# A nanobody against bacterial pyrimidine/purine nucleoside phosphorylase

The surface this nanobody covers on bacterial pyrimidine/purine nucleoside phosphorylase consists mostly of β-strands, with short loops alongside. It mixes aromatic side chains with polar and charged ones.

Target sequence: MTYISPSQFANVSVTCKANLYFDGRVVSHSLTFADGSRKTLGLIYPGSYRFNTEAAEKMEIISGSCRVRIGGQEKWIGFAAGTWFEVPGNSSFEIAVEEGITEYVCSFV

Starting binder sequence: QLQLVESGGGLVQAGGSMRLSCAASRNVIDYEMGWHRQAPGKQRELVAHILDDSTYYADSVKGRFTISRDNTKNTVYLQMNSLKVEDTAVYYCAAWNAFTRGNYWGQGTQVTVSS

Folding the sequences together gives this model.
């Protein structure tokens, strides 16, 4: 599978109003690409959070680390900078950050 | 599930005007709504989008196109004035919500601008 998230995105529309989750402990901004694809750039402060998915998602960890459990699975799996995971549409995942700030790019398929 | 249905496309002469509509199957007040277009042989491009009362327009359409929404009708509009041949494309309505994590597209409507 080809890894297509560069260190910079050029020529994108950024929505200035932040997406705030869990009282601001997860924060992201939405990006809209010319072809209509969407991504979010986000920060996750220490804590454990559950997200429901509608579209399938690819979560790339840019900085820091986290542990993730995909909905319907029992096992938590760790992810560090330079790694990624995918979540099916109409599912969920839990993501836990023990310390520091984890940074990510989320792509919606 | 959110369904988007575009209408209002067709043939128009350069210098003319056309209004596209995008009817949503349910309330979209919390969605970022937008229009994209794809000309033959070109990549799809963002034309305009609206979130709450804030709008964005691509440089190629500023001053000529206006996006608006009527939340009581679950409808988004693209008013296109001073049309040019280079505006010829299939126009797609799009809806995005970061909290429900949904990204939706209509089927597109053809706009053809003749010289």
């Amino acid at each position: 599978m080809t890894y297509i998230s560069p260190s910079q995105f050029a020529n994108v529309s950024v929505t200035c109003k932040a997406n705030l989750y869990f009282d601001g402990r997860v924060v992201s901004h939405s990006l809209t690409f010319a072809d209509g694809s969407r991504k979010t750039l986000g920060l996750i402060y220490p804590g454990s959070y559950r997200f429901n998915t509608e579209a399938a998602e690819k979560m790339e960890i840019i900085s820091g680390s986290c542990r993730v459990r995909i909905g319907g699975q029992e096992k938590w799996i760790g992810f560090a900078a330079g790694t990624w995971f995918e979540v099916p549409g109409n599912s969920s995942f839990e993501i836990a950050v023990e310390e520091g700030i984890t940074e990510y790019v989320c792509s919606f398929v | 599930q959110l369904q988007l249905v575009e209408s209002g496309g067709g043939l128009v002469q350069a210098g003319g005007s056309m209004r596209l509509s995008c009817a949503a199957s349910r309330n979209v007040i919390d969605y970022e709504m937008g229009w994209h277009r794809q000309a033959p042989g070109k990549q799809r491009e963002l034309v305009a989008h609206i979130l709450d009362d804030s709008t964005y327009y691509a440089d190629s359409v500023k001053g000529r196109f206006t996006i608006s929404r009527d939340n009581t009708k679950n409808t988004v509009y693209l008013q296109m004035n001073s049309l040019k041949v280079e505006d010829t494309a299939v126009y797609y309505c799009a809806a995005w919500n970061a909290f429900t994590r949904g990204n939706y597209w209509g089927q597109g409507t053809q706009v053809t601008v003749s010289s």

Nothing here is measured in an assay: all structures and effects on binding are computed. Residues are numbered sequentially along each chain, not by an antibody scheme.

In the starting design, the binder's CDR3 loop spans target residues from N19 and Y21 to R38, E54 and F108. CDR1 and CDR2 add polar contacts, and the framework meets the target around A34. Each variant is built on the running best and compared with it.

## CDR3 beside target Y21 and the E54 loop

Incorporating F99P is predicted to reduce affinity sharply. The binder's F99 rests its ring against target N19 and Y21, whereas the proline variant has no reliable placement. Proline removes the aromatic surface and restricts the backbone, and either could be responsible.

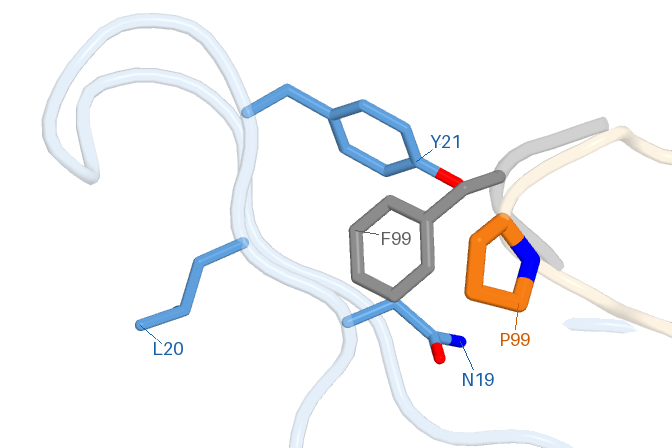
F99P is shown with the old side chain in gray, the new one in orange, and target N19, L20 and Y21 in blue. In every panel, a dashed line is a polar contact in that particular model; the text counts only contacts that most of the models share.

In silico, the variant combining T100S and Y104H improves in affinity, and it becomes the running best. Binder position 100 only grazes target E54 with either side chain. Histidine at 104 keeps the tyrosine's hydrogen bond to E54 but loses the packing, and packing against target D35 and E57 also disappears. These contacts do not explain the gain, and neither mutation can be credited alone.

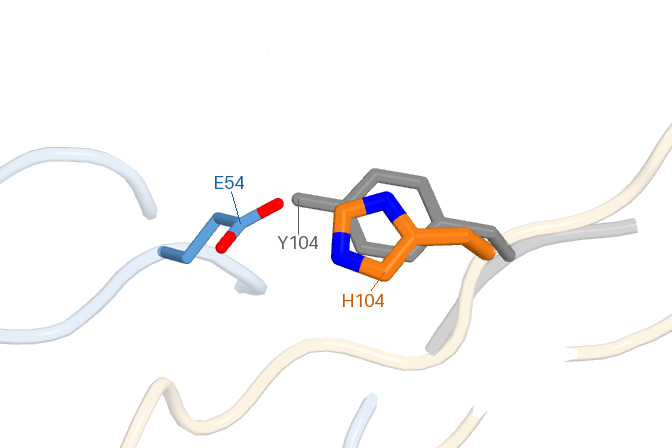
Y104H is shown beside target E54.

With F99R, binding is expected to fall far below that of the running best. A flexible, charged side chain replaces the flat ring against target N19 and Y21, and no convincing complex emerges. Arginine lacks proline's backbone restriction, which suggests that the ring itself matters.

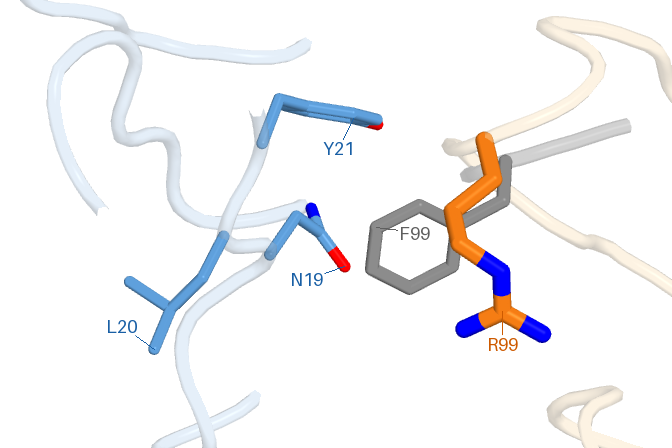
F99R is shown with target N19, L20 and Y21.

Modelling says G102Y greatly weakens the interface. The binder's G102 makes only glancing contact with target E54, yet the tyrosine variant cannot be placed with confidence. There may be too little room for a ring, or CDR3 may need a backbone shape that glycine adopts more easily.

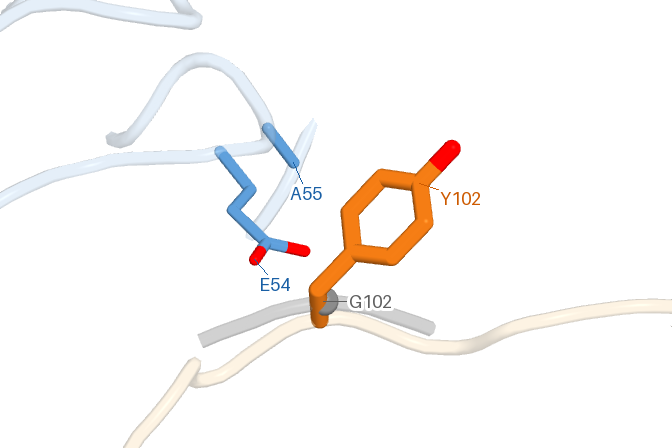
G102Y is shown beside target E54 and A55.

For F99T together with H104Y, the predicted outcome is a loss of affinity. Threonine still meets target Y21 but gives up the packing on N19, while the restored tyrosine again lies against target E54. Contacts shift elsewhere too, with binder N103 losing its hold on target G36 and R38. The smaller side chain at 99 is a plausible cause, though this pair does not isolate it.

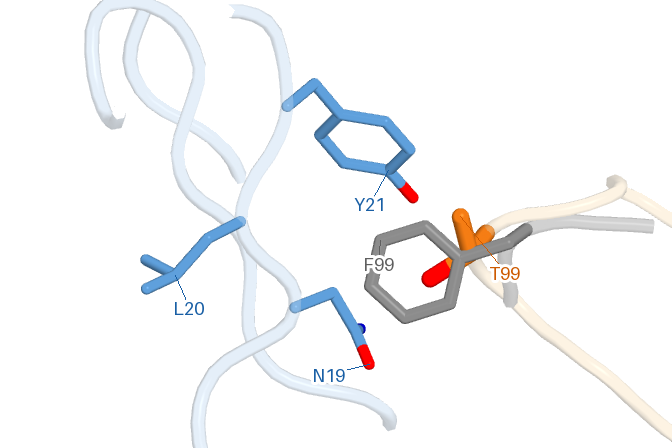
F99T is shown with target N19, L20 and Y21.

## The strands around target N19, R38 and F108

Incorporating A98V is predicted to boost affinity, and it joins T100S and Y104H in the running best. Like alanine, this CDR3 valine sits against target N19 and hydrogen-bonds through its backbone to Y21. Binder Y31 and S100 gain hydrogen bonds to target E54, as does binder R101 to target Y21, while contacts with target T15 and S30 are lost. The larger nonpolar side chain may settle the loop into a better position.

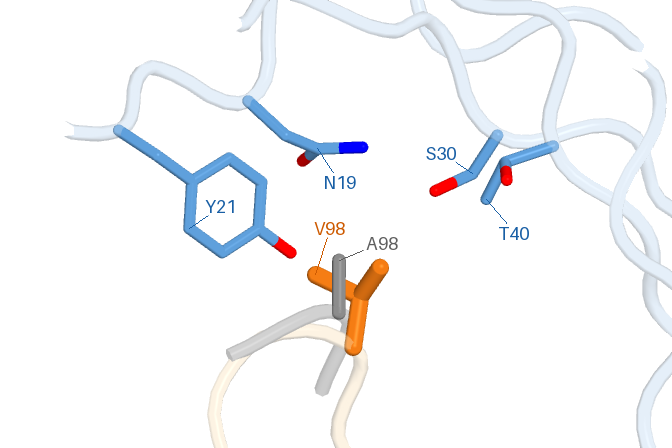
A98V is shown among target N19, Y21, S30 and T40.

The computed affinity of the W96E variant declines steeply relative to the running best. The binder's W96 lies against target R38 and F108, and with glutamate there is no dependable binding arrangement. Although a carboxylate could in principle pair with arginine, it probably cannot replace the broad surface that tryptophan offers both neighbours.

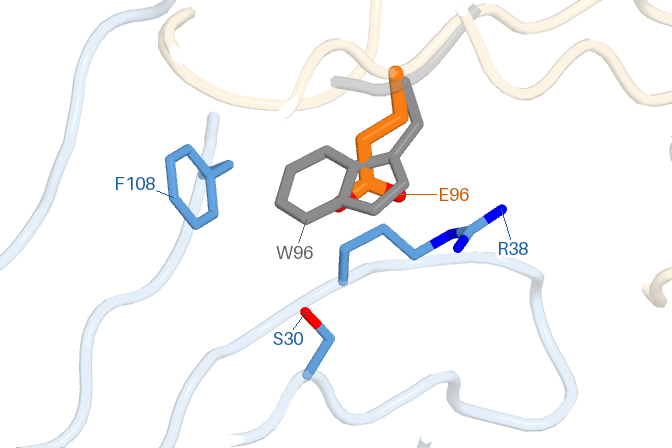
W96E, laid onto the earlier design's pose, is shown with target S30, R38 and F108.

Once F99Y and G102R are introduced together, binding is expected to decrease greatly. In the running best, F99 covers target N19 and Y21, and G102 brushes target E54 and A55. The variant's contacts are too uncertain to describe. Replacing glycine may be enough to account for this, given G102Y, so the effect of tyrosine's added hydroxyl at 99 remains unknown.

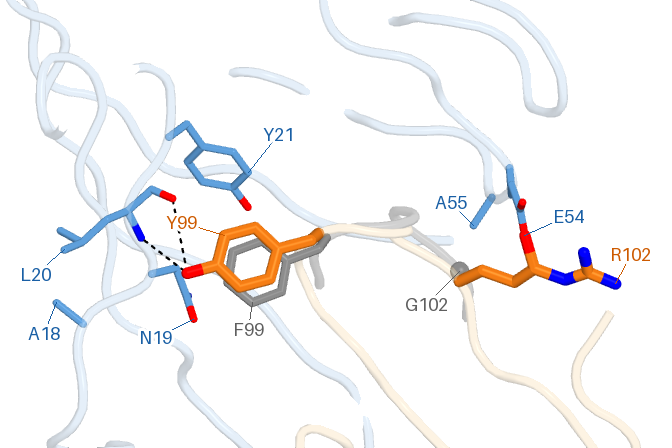
F99Y and G102R are shown with target A18 through Y21, E54 and A55.

According to the model, N103W weakens the interface severely. In CDR3, asparagine leans on target F108, whereas tryptophan leans on R38. Binder R101 also loses its packing against target F51, and hydrogen bonds from binder Y31 to target E54 and from binder R44 to target D35 disappear. The bulky indole may fit only by displacing its surroundings.

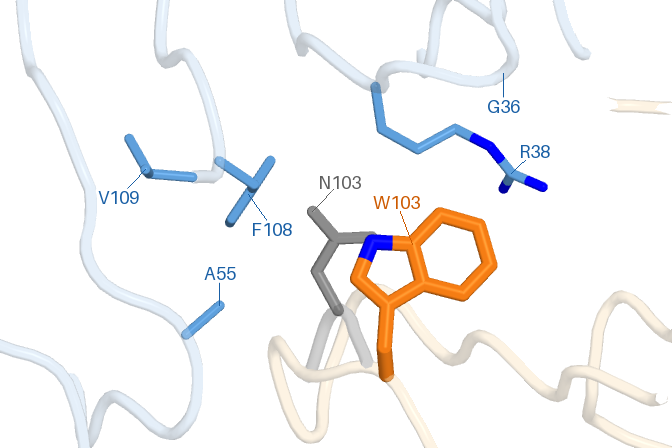
N103W is shown with target G36, R38, A55, F108 and V109.

For E32Q, the prediction is a large loss of affinity. The binder's E32, in CDR1, forms a salt bridge with target R38, and the glutamine variant finds no trustworthy position on the target. Because glutamine is nearly the same size but neutral, the comparison points to the negative charge as the important feature.

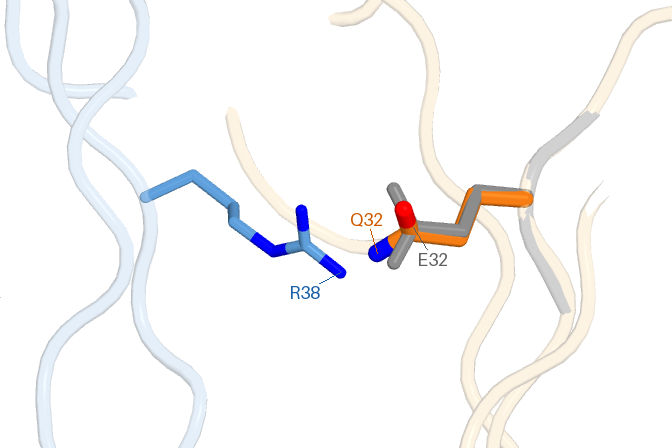
E32Q, laid onto the earlier design's pose, is shown beside target R38.

## The target strand from N19 to Y21

Incorporating F99S is predicted to reduce affinity substantially. Serine is small and polar, with little surface to replace phenylalanine's against target N19 and Y21, and the model cannot settle on a complex. This fits the idea that the strand favors a broad, flat partner.

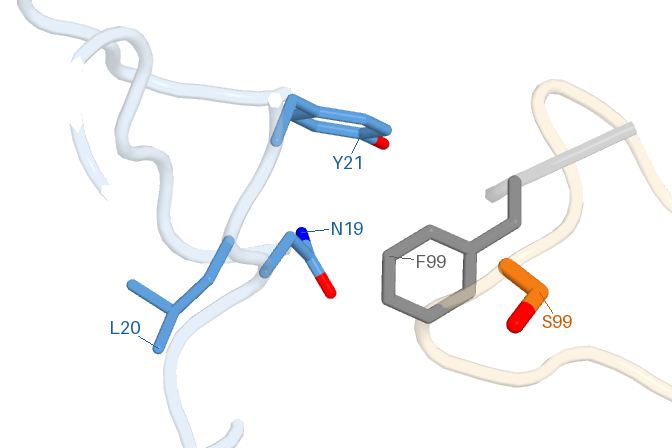
F99S is shown with target N19, L20 and Y21.

In silico, combining F99R with H104Y leaves affinity far below the running best. Arginine touches target Y21 and hydrogen-bonds to the L20 backbone, but the packing on N19 is gone. Tyrosine adds packing against target E54, while binder R101 loses its hydrogen bond to target Y21. F99R also fares poorly alone, making it the likelier cause: a new hydrogen bond need not compensate for a lost ring.

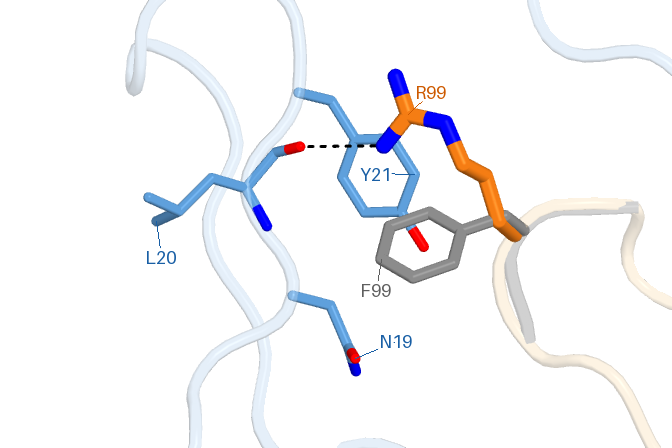
F99R is shown beside target N19, L20 and Y21.

## CDR3 across target F108 and its neighbours

With N103V, binding is expected to drop steeply. The binder's asparagine contacts target F108, but the valine variant yields no credible bound structure. Valine is short and branches next to the backbone, which may suit this part of CDR3 poorly.

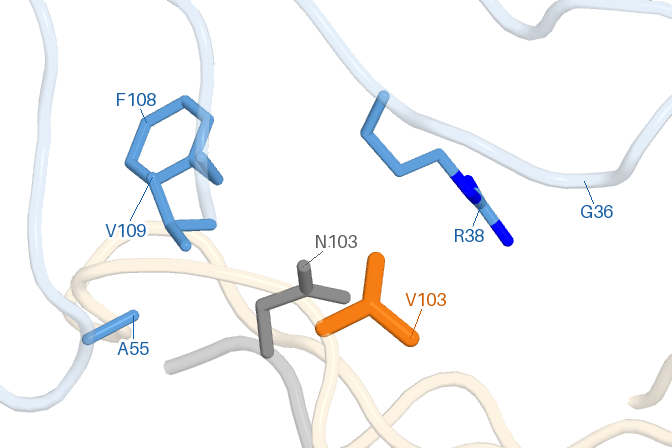
N103V, laid onto the earlier design's pose, is shown with target G36, R38, A55, F108 and V109.

Modelling says N103F greatly strengthens the interface, and the mutation is carried into the running best. Phenylalanine keeps the contact with target F108 and extends to S37 and R38. Binder S100 and H104 now also press against target E54, with S100 adding a hydrogen bond between the backbones. A phenyl ring seems to span this site in a way that shorter valine and bulkier tryptophan cannot, so shape probably matters as well as hydrophobicity.

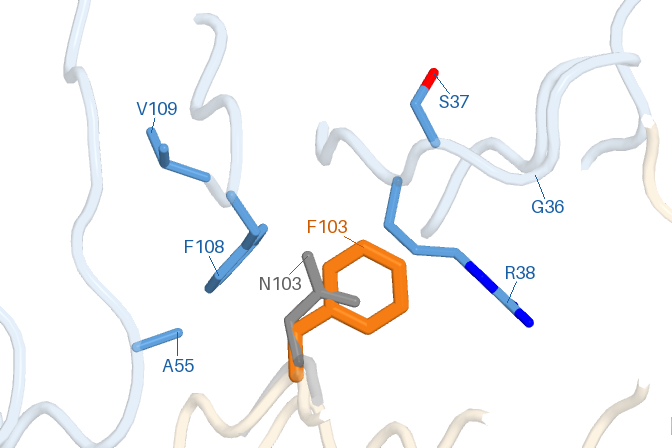
N103F is shown with target G36, S37, R38, A55, F108 and V109.

For V98E, the predicted outcome is a major loss of affinity. The binder's V98 nestles against target N19 while its backbone bonds to Y21, and glutamate leaves the placement unresolved. Since alanine and valine are both accommodated, the likely difficulty is fitting a longer, charged side chain where it would have to shed water.

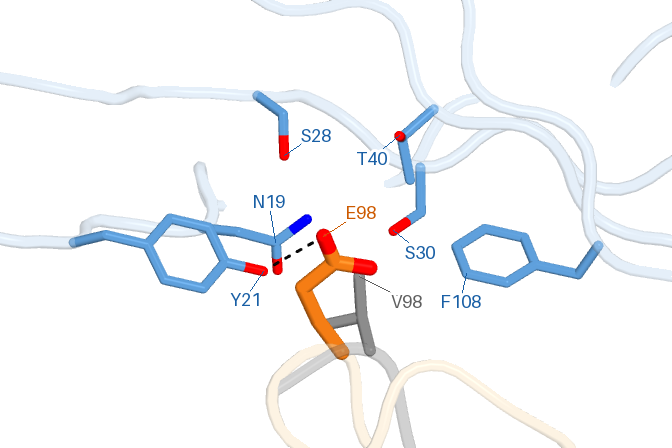
V98E is shown among target N19, Y21, S28, S30, T40 and F108.

Incorporating W96I is predicted to cut affinity sharply. The binder loses the indole that covers target R38 and F108, and no well-defined complex results. Isoleucine is hydrophobic yet fares poorly, as glutamate does, suggesting that this position depends on tryptophan's size or aromatic face.

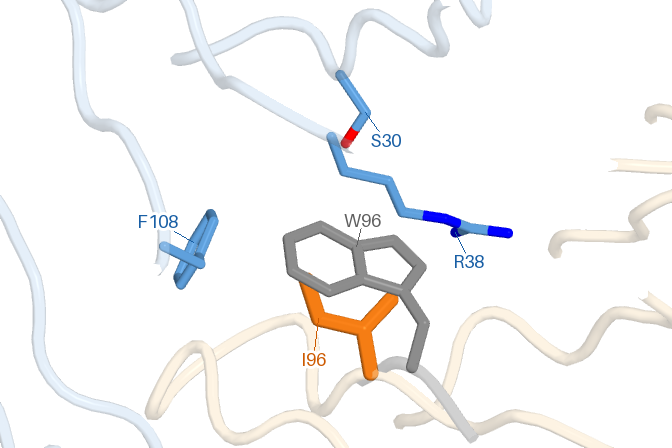
W96I is shown with target S30, R38 and F108.

## The interface as a whole

The best design overall carries A98V, T100S, N103F and Y104H. It is predicted to bind far better than the start, and its interface is modelled with confidence.

Final binder sequence: QLQLVESGGGLVQAGGSMRLSCAASRNVIDYEMGWHRQAPGKQRELVAHILDDSTYYADSVKGRFTISRDNTKNTVYLQMNSLKVEDTAVYYCAAWNVFSRGFHWGQGTQVTVSS

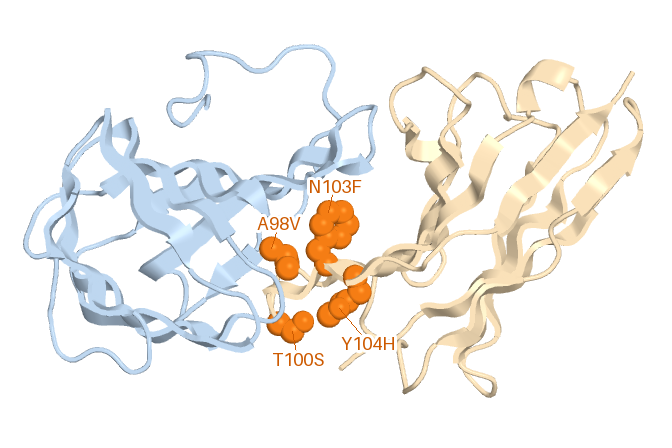
The final complex is shown with the target in pale blue, the binder in pale orange, and side chains that differ from the start as orange spheres.

The predictions favor a binder whose CDR3 lays well-fitted nonpolar side chains across the target's strands. Tryptophan at 96 and phenylalanine at 103 cover target R38 and F108, while valine at 98 and phenylalanine at 99 meet target N19 and Y21.

Polar contacts complete the interface. A negative charge is favored at binder position 32, opposite target R38. Binder R101, which is never varied, forms a salt bridge with target E57 and rests against F51 and F108. Target E54 engages binder R26, Y31, S100 and H104, although the support for the last two mutations comes only as a pair.

The predictions also favor keeping glycine at binder position 102. They argue against neutralizing 32, putting a negative charge at 98, giving up the aromatic rings at 96 and 99, or using valine or tryptophan at 103.